User: The target is a bacterial RloB-like protein, with this sequence: MSKMRKEYDPNKVTRRKRKPIIYIICEGKETETLYFKHFRSRNCLVDIIPISSKHKAAEHLVKHAKSLISQADYYPKDGDQLWCVFDCDDNKDSELQAAVLYAEKHGYKIAYSNPAFEYWYLLHFEKRNGYLKDSAAVIDILKSKGYLENYGKSVDVFEELQGHQAEAVQYAKERVERLSRDQVAVLCRDSNPVTTVYELVEFLNSKRI

The starting minibinder is: MVNIEDLSSSQREFEISVRLSKALRVLNEVLDSLTPIPNAEEMSSMFDSIQDGAEEPDAIEQLEELEEMVREAKENQ

A model of the two together, with the target as the first chain:
Amino acid sequence: MSKMRKEYDPNKVTRRKRKPIIYIICEGKETETLYFKHFRSRNCLVDIIPISSKHKAAEHLVKHAKSLISQADYYPKDGDQLWCVFDCDDNKDSELQAAVLYAEKHGYKIAYSNPAFEYWYLLHFEKRNGYLKDSAAVIDILKSKGYLENYGKSVDVFEELQGHQAEAVQYAKERVERLSRDQVAVLCRDSNPVTTVYELVEFLNSKRI
Amino acid sequence: MVNIEDLSSSQREFEISVRLSKALRVLNEVLDSLTPIPNAEEMSSMFDSIQDGAEEPDAIEQLEELEEMVREAKENQ
Repeated sequence: MSKMRKEYDPNKVTRRKRKPIIYIICEGKETETLYFKHFRSRNCLVDIIPISSKHKAAEHLVKHAKSLISQADYYPKDGDQLWCVFDCDDNKDSELQAAVLYAEKHGYKIAYSNPAFEYWYLLHFEKRNGYLKDSAAVIDILKSKGYLENYGKSVDVFEELQGHQAEAVQYAKERVERLSRDQVAVLCRDSNPVTTVYELVEFLNSKRI
Repeated sequence: MVNIEDLSSSQREFEISVRLSKALRVLNEVLDSLTPIPNAEEMSSMFDSIQDGAEEPDAIEQLEELEEMVREAKENQ
């Protein structure tokens, strides 16, 4: 006997309710979009849509995000969110500030990493508060210490990370709190190292059943 | 986007997800009218298949077929 609703339904199909949509606009690194796809599940309360942007400058990435969703459903009052994920990289402080102001104007959220997104991966294996020059330096540590020996372009690393996520969140939060006590802004070059990716990760996990 | 086949993998999946969401809204509107629709079960099954297989090579063709079916169902109300 099919599981019918009480009311008549001549078509005998279960309605699919629209879930809030979480757009995640990443720089052009496929590893980032592969990572965020792992938060999808059939029991997830949100639809997760990661997409890479070819823009390296933070302000251009945030402006591109607006262009991408102009043809899409985006209803923040219904729980839809847009997250811009970008790195310090070669952005000047003025460019980072411009990206922040643009995101705030449109209600977009930011997940920032200094020097780069791979710092979020590093925190899964160790606490690291010391200066990290760039993405290459972080990747060298990940590979040379055996944390992610096969790390590279388009490599799916989620399985190696998943058992350590709580530790990574703790370390990232502690670093952000330390910067706050020292009155150092997060969205700038001087925050090295830092990541706020844990905020997005915690949000996505809160939507899994 | 002019030609979805020229998009990167993530851009292609983004476009599929956006169009699938829009098709769902129309399908639900048609189903909520409670008018009998001869292929309603098929459309619902196709939605699930496309959503679960958005990275598959034929996801675009399946999406285009679903979009046409939904459009016809709406026109025949």

Expert: All the structures and binding effects described here, however plausible, are computed predictions and not measurements.

User: What does Q51D do to the binder?

Expert: Q51D is predicted to bind more weakly. Q51, in the binder's second helix, hydrogen-bonds to target R16. Aspartate offers a complementary charge but may be too short to reach, although no reliable model of the complex is available to check this. The starting design remains the current lead.

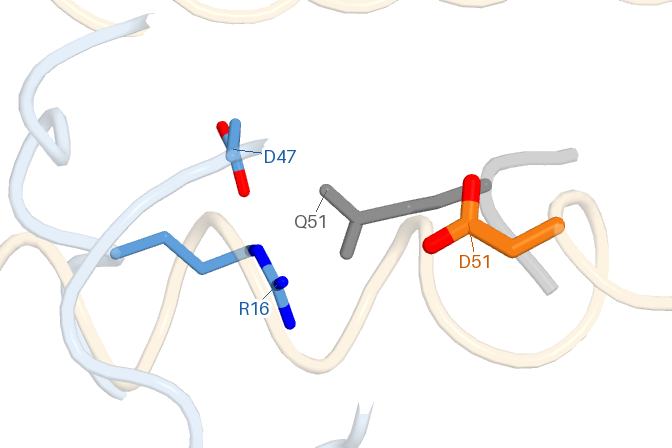
Q51D is overlaid on the starting pose, with the old side chain gray, the new one orange, and target R16 and D47 blue. Only one of the repeated predictions is pictured each time, with dashes for its possible hydrogen bonds; the text follows the consensus of the predictions, so the two can differ.

User: What about E13Q+S21T+L24Y?

Expert: This candidate is a poorer predicted binder. In the current lead's first helix, E13 forms salt bridges with target K37 and R40, S21 hydrogen-bonds to target D73, and L24 rests against target R16. Neutralizing E13 may contribute, but the candidate's placement is uncertain and the three effects cannot be separated.

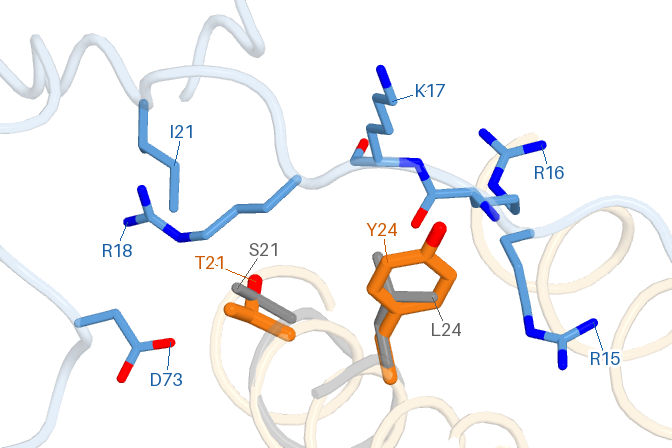
S21T and L24Y are overlaid on the starting pose near target R16, I21 and D73.

User: How does L24E+L27F fare?

Expert: It is predicted to bind more tightly and becomes the current lead. Both first-helix substitutions converge on target R16. E24 keeps leucine's packing and adds a salt bridge, while F27 reaches the arginine from a position that had no stable contact. An acid and an aromatic ring both suit arginine's flat, positive head, so either or both may help.

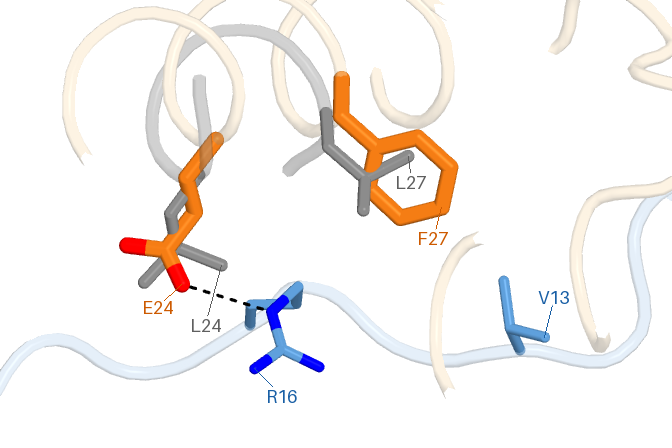
L24E and L27F are shown with target V13 and R16.

User: And S9A+S10N+E13Q on that background?

Expert: Predicted binding is weaker. Early in the first helix, A9 gives up only glancing contacts. N10 hydrogen-bonds to target T33 and K37, but loses serine's contact with target I51 and its bond to the backbone of target S52. Q13 trades salt bridges with target K37 and R40 for a hydrogen bond to K37. The new bonds apparently do not repay the losses.

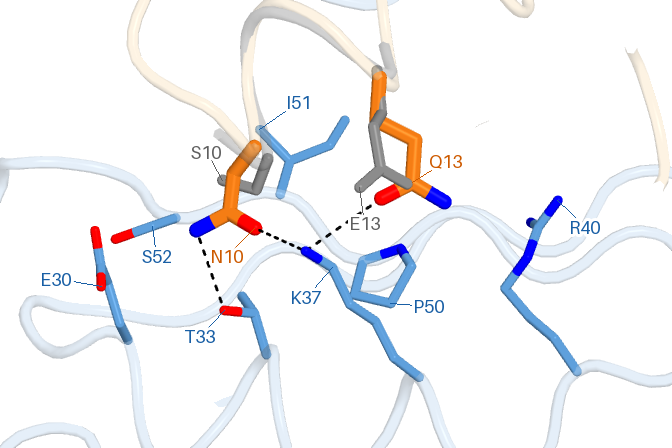
S10N and E13Q appear with target T33, K37, R40, I51 and S52.

User: What happens with A23F?

Expert: A23F gives a poorer predicted binder. Neither side chain at this first-helix position steadily touches the target, so direct contacts do not explain the result. Binder S10 loses its packing against target T33 and I51, which may reflect an indirect shift.

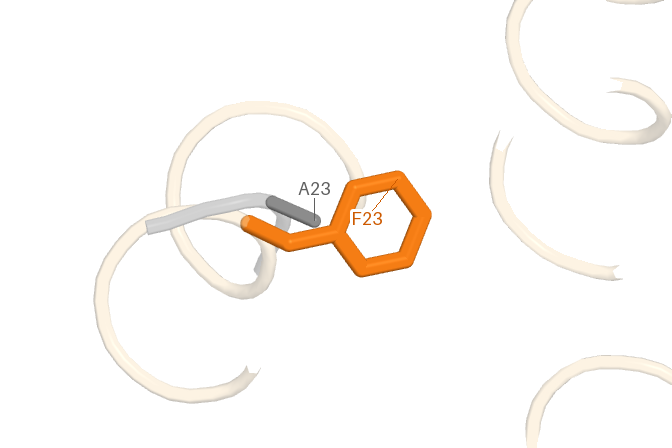
A23F is shown with no target residue close enough to draw.

User: How about F27Q+A40I+F47W?

Expert: The candidate is predicted to bind far more weakly. In the current lead, F27 and second-helix F47 lie against target R16, and A40 meets target V13. Removing one ring and enlarging the other two side chains could spoil this fit, though there is no dependable structure to show it.

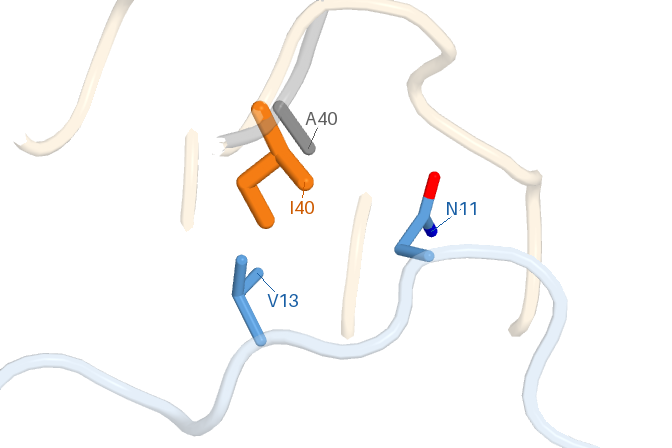
A40I is overlaid on the current lead's pose beside target N11 and V13.

User: What does N28E+A40G do?

Expert: It makes a much poorer predicted binder, with no clear docking arrangement. First-helix N28 normally touches target R15 and hydrogen-bonds to the backbone of target R16. Glutamate lacks asparagine's hydrogen-bond donor, while glycine removes the methyl group facing target V13 and may loosen the second helix. Either could be responsible.

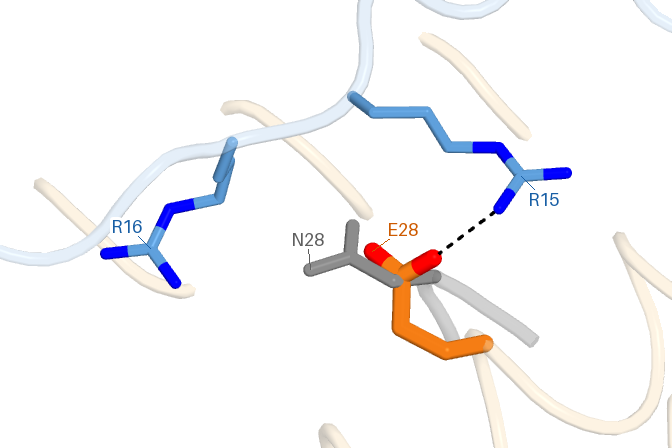
N28E is shown beside target R15 and R16.

User: And S17M+V18L+T35I?

Expert: Binding is predicted to be much weaker. In the current lead, S17 grazes target I49, V18 contacts target A72, and loop residue T35 bonds through its backbone to target N11. Larger side chains might crowd these sites, but the candidate cannot be placed reliably, so the cause stays open.

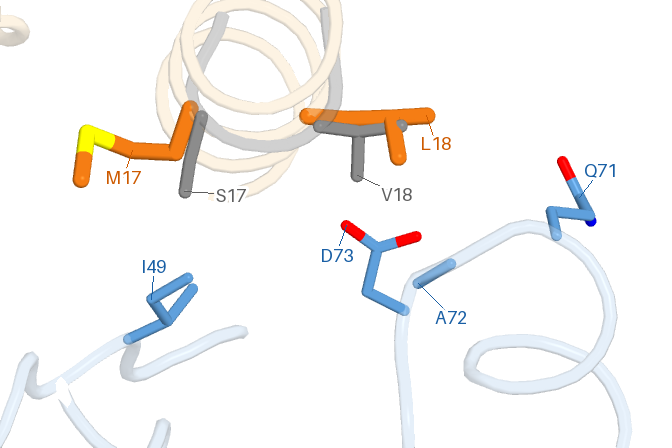
V18L and S17M appear with target I49, Q71, A72 and D73.

User: What comes of S9K+N28E+L34Y?

Expert: This candidate is also predicted to bind far more weakly. S9 only brushes target E30 and K37, while L34, in the loop between the helices, sits against target P10. Replacing N28 again endangers its bond to the target backbone, but no trustworthy model shows which change matters.

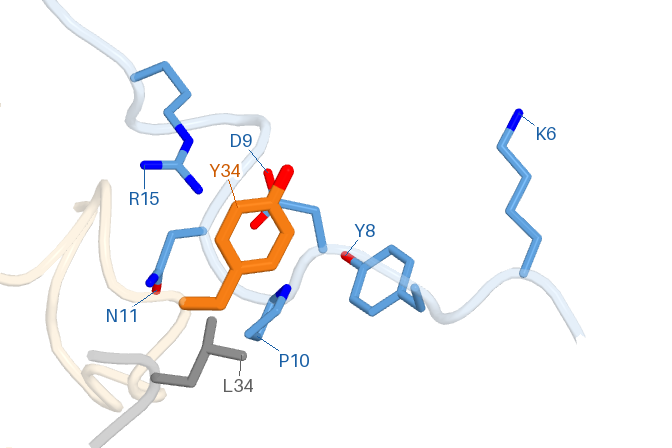
L34Y is shown among target Y8, D9, P10 and N11.

User: How does N28E+F47W+Q51S compare?

Expert: It is a far poorer predicted binder, and its position on the target is unresolved. All three original residues lie by target R16, although Q51 now makes only marginal contact. The recurring losses with N28E suggest that asparagine matters, but none of these candidates isolates it.

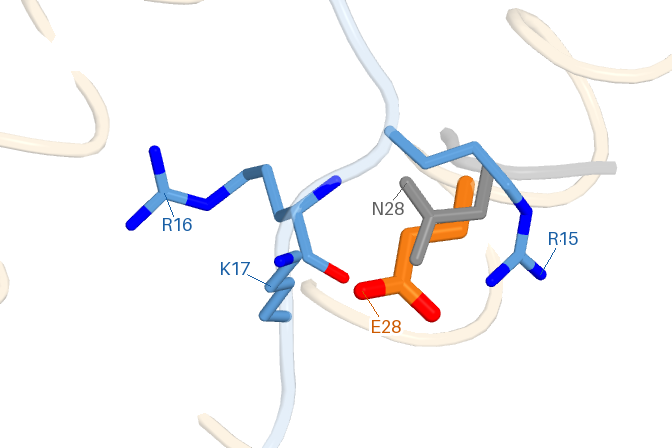
N28E is overlaid on the current lead's pose near target R15, R16 and K17.

User: What about E15G+E24L?

Expert: The pair is predicted to bind more weakly. L24 still lies against target R16 but cannot form the salt bridge, consistent with a useful role for the acid. However, G15 also loses a faint contact with target Q71 and may destabilize the first helix.

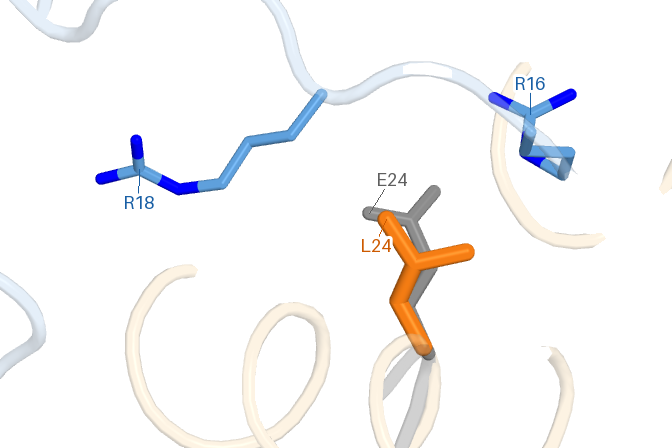
E24L is shown with target R16 and R18.

User: What is the effect of S17F+S21H+D32W?

Expert: This candidate is a better predicted binder, and all three substitutions carry forward. Where S17 hardly reached target I49, F17 packs against it and target R40. H21 exchanges a hydrogen bond to target D73 for contact with target I21. W32 gives up the salt bridge to target R15 but still touches it and reaches target M1. Together, the rings plausibly bury enough surface along the first helix to outweigh the lost polar bonds.

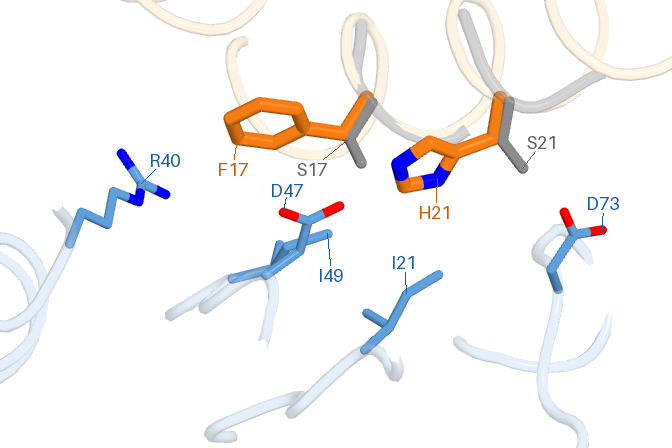
S21H and S17F appear with target I21, R40, D47, I49 and D73.

User: And R25K?

Expert: Predicted binding is essentially unchanged. Lysine preserves the first helix's salt bridge to target D73 and adds a hydrogen bond to target Y75 without evident benefit. Either positive side chain seems adequate, and the current lead keeps R25.

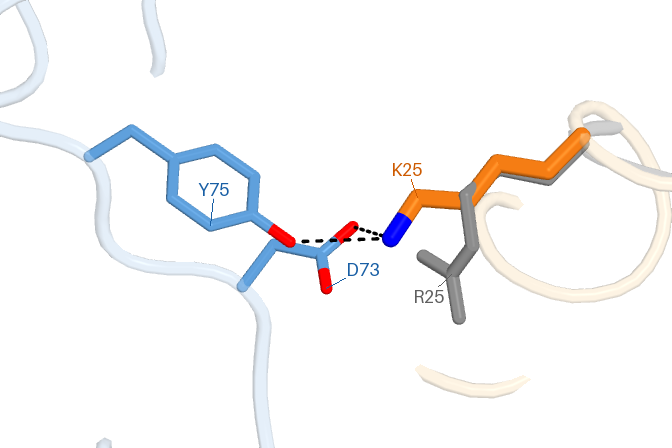
R25K is shown with target D73 and Y75.

User: What does H21R do?

Expert: With H21R the design is predicted to bind more tightly, making it the current lead. The residue's own contacts do not explain why: it loses histidine's packing against target I21 and brings a positive charge near target R16. Binder F17, however, gains contacts with target I21 and D47 while leaving target R40, so the benefit may come from repacking nearby.

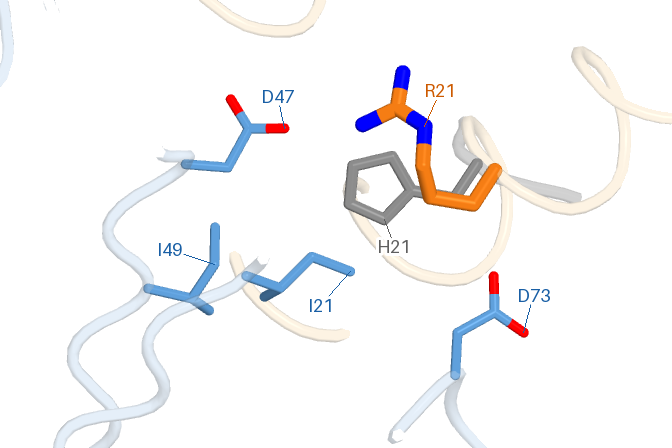
H21R is shown with target I21, D47, I49 and D73.

User: How does F14Y+D48Y fare?

Expert: It is predicted to bind much more weakly. First-helix F14 nestles among target Y23, I51, L68 and A72, and tyrosine keeps most of that packing while bonding to the backbone of target L68. In the second helix, Y48 only skims target R16, where D48 formed a salt bridge, and binder S44 loses a hydrogen bond to that arginine. These losses are plausible causes, though burying the Y14 hydroxyl could also cost something.

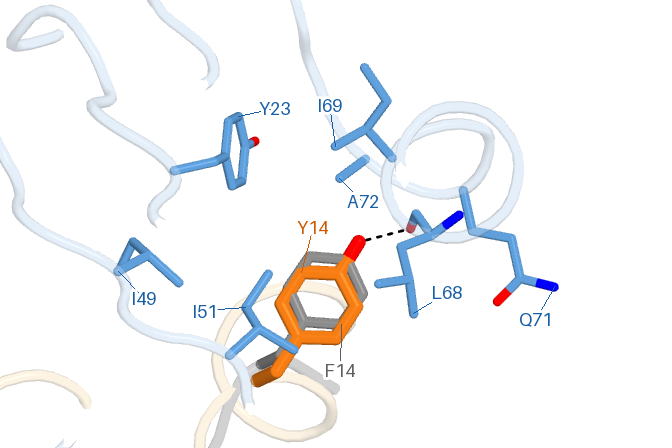
F14Y appears among target Y23, I49, I51, L68 and A72.

User: What about E41L+S44L?

Expert: This second-helix pair gives a far poorer predicted binder. L41 loses glutamate's contact with target V13, and L44 replaces serine's hydrogen bonds to target R16 with simple packing. Binder F27 also loses contact with that arginine, suggesting that leucine disturbs the cluster around it.

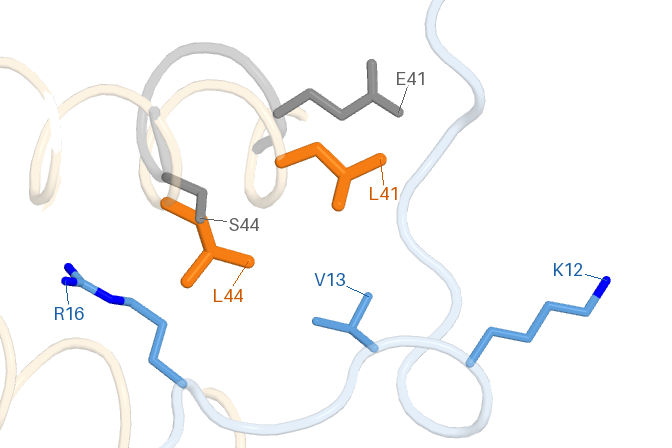
S44L and E41L are shown with target K12, V13 and R16.

User: And E24L+A40G+S44I?

Expert: Predicted binding is far weaker. L24 loses the salt bridge to target R16, and G40 loses contact with target N11 and V13. I44 touches target T14 and R16 without serine's hydrogen bonds, and binder F27 again parts from the arginine. Both candidates with a bulky residue at 44 fit a preference for a small polar one, but neither isolates it.

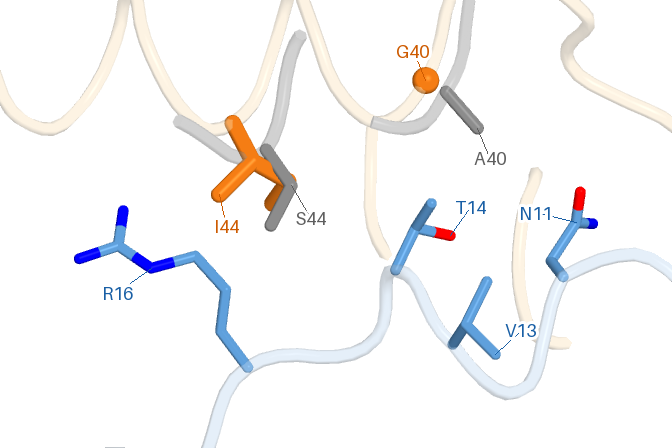
S44I and A40G appear with target N11, V13, T14 and R16.

User: What happens with F14D+F17L+E55L?

Expert: The result is a much poorer predicted binder with no credible docked structure. D14 would put a charge into the hydrophobic patch that F14 fills, and L17 would offer less surface to target I21 and I49. Loop residue E55 scarcely meets target K37, so losing the rings is the likelier explanation.

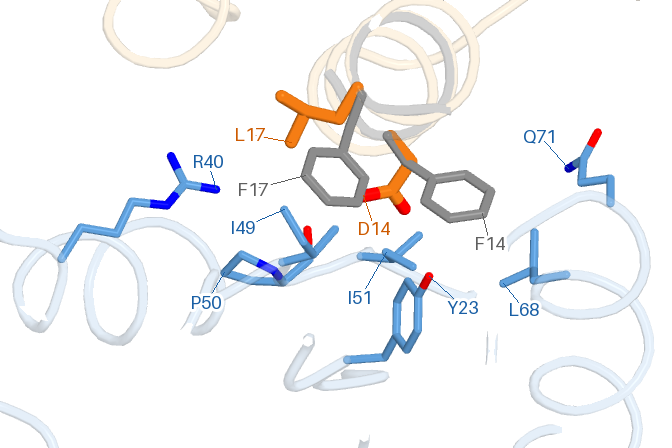
F14D and F17L are overlaid on the current lead's pose near target Y23, I49, I51 and L68.

User: Which design ranks best overall?

Expert: The design carrying S17F+S21R+L24E+L27F+D32W ranks best, and is predicted to bind far more tightly than the start, with a confidently modelled interface. Its sequence is: MVNIEDLSSSQREFEIFVRLRKAERVFNEVLWSLTPIPNAEEMSSMFDSIQDGAEEPDAIEQLEELEEMVREAKENQ

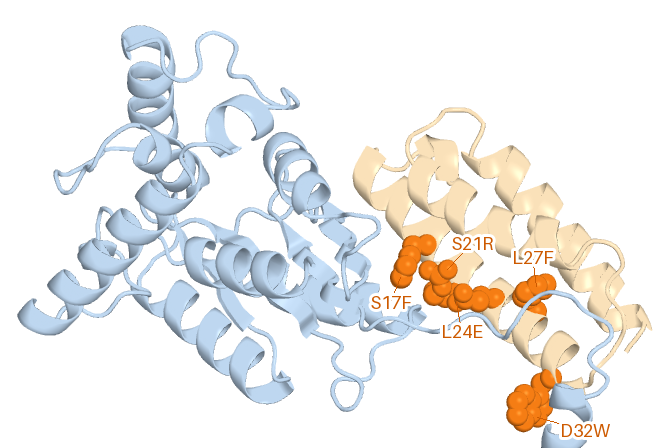
The whole complex shows the target in pale blue and the binder in pale orange, with side chains that differ from the start as orange spheres.

User: What does this target want from a binder?

Expert: The predictions favor two main contact regions. One is hydrophobic, with binder F14 and F17 covering target I21, Y23, I49, I51 and L68, and binder V18 meeting target A72. The other surrounds target R16 with the binder's acids E24 and D48, rings F27 and F47, and small hydrogen-bonding residues N28 and S44.

Around these, the favored binder has an acid at 13 for target K37, arginine or lysine at 25 for target D73, and alanine at 40 against target N11 and V13. Its W32 and the following loop lie along the target's N-terminal stretch. Arginine outranks histidine at binder position 21, possibly indirectly.

The predictions argue against removing the acids or rings around target R16, putting a charge at binder position 14, or placing glutamate at 28, phenylalanine at 23 or bulky hydrophobic residues at 44. Most of these preferences rest on combined substitutions, so they are firmer for each region than for any single residue.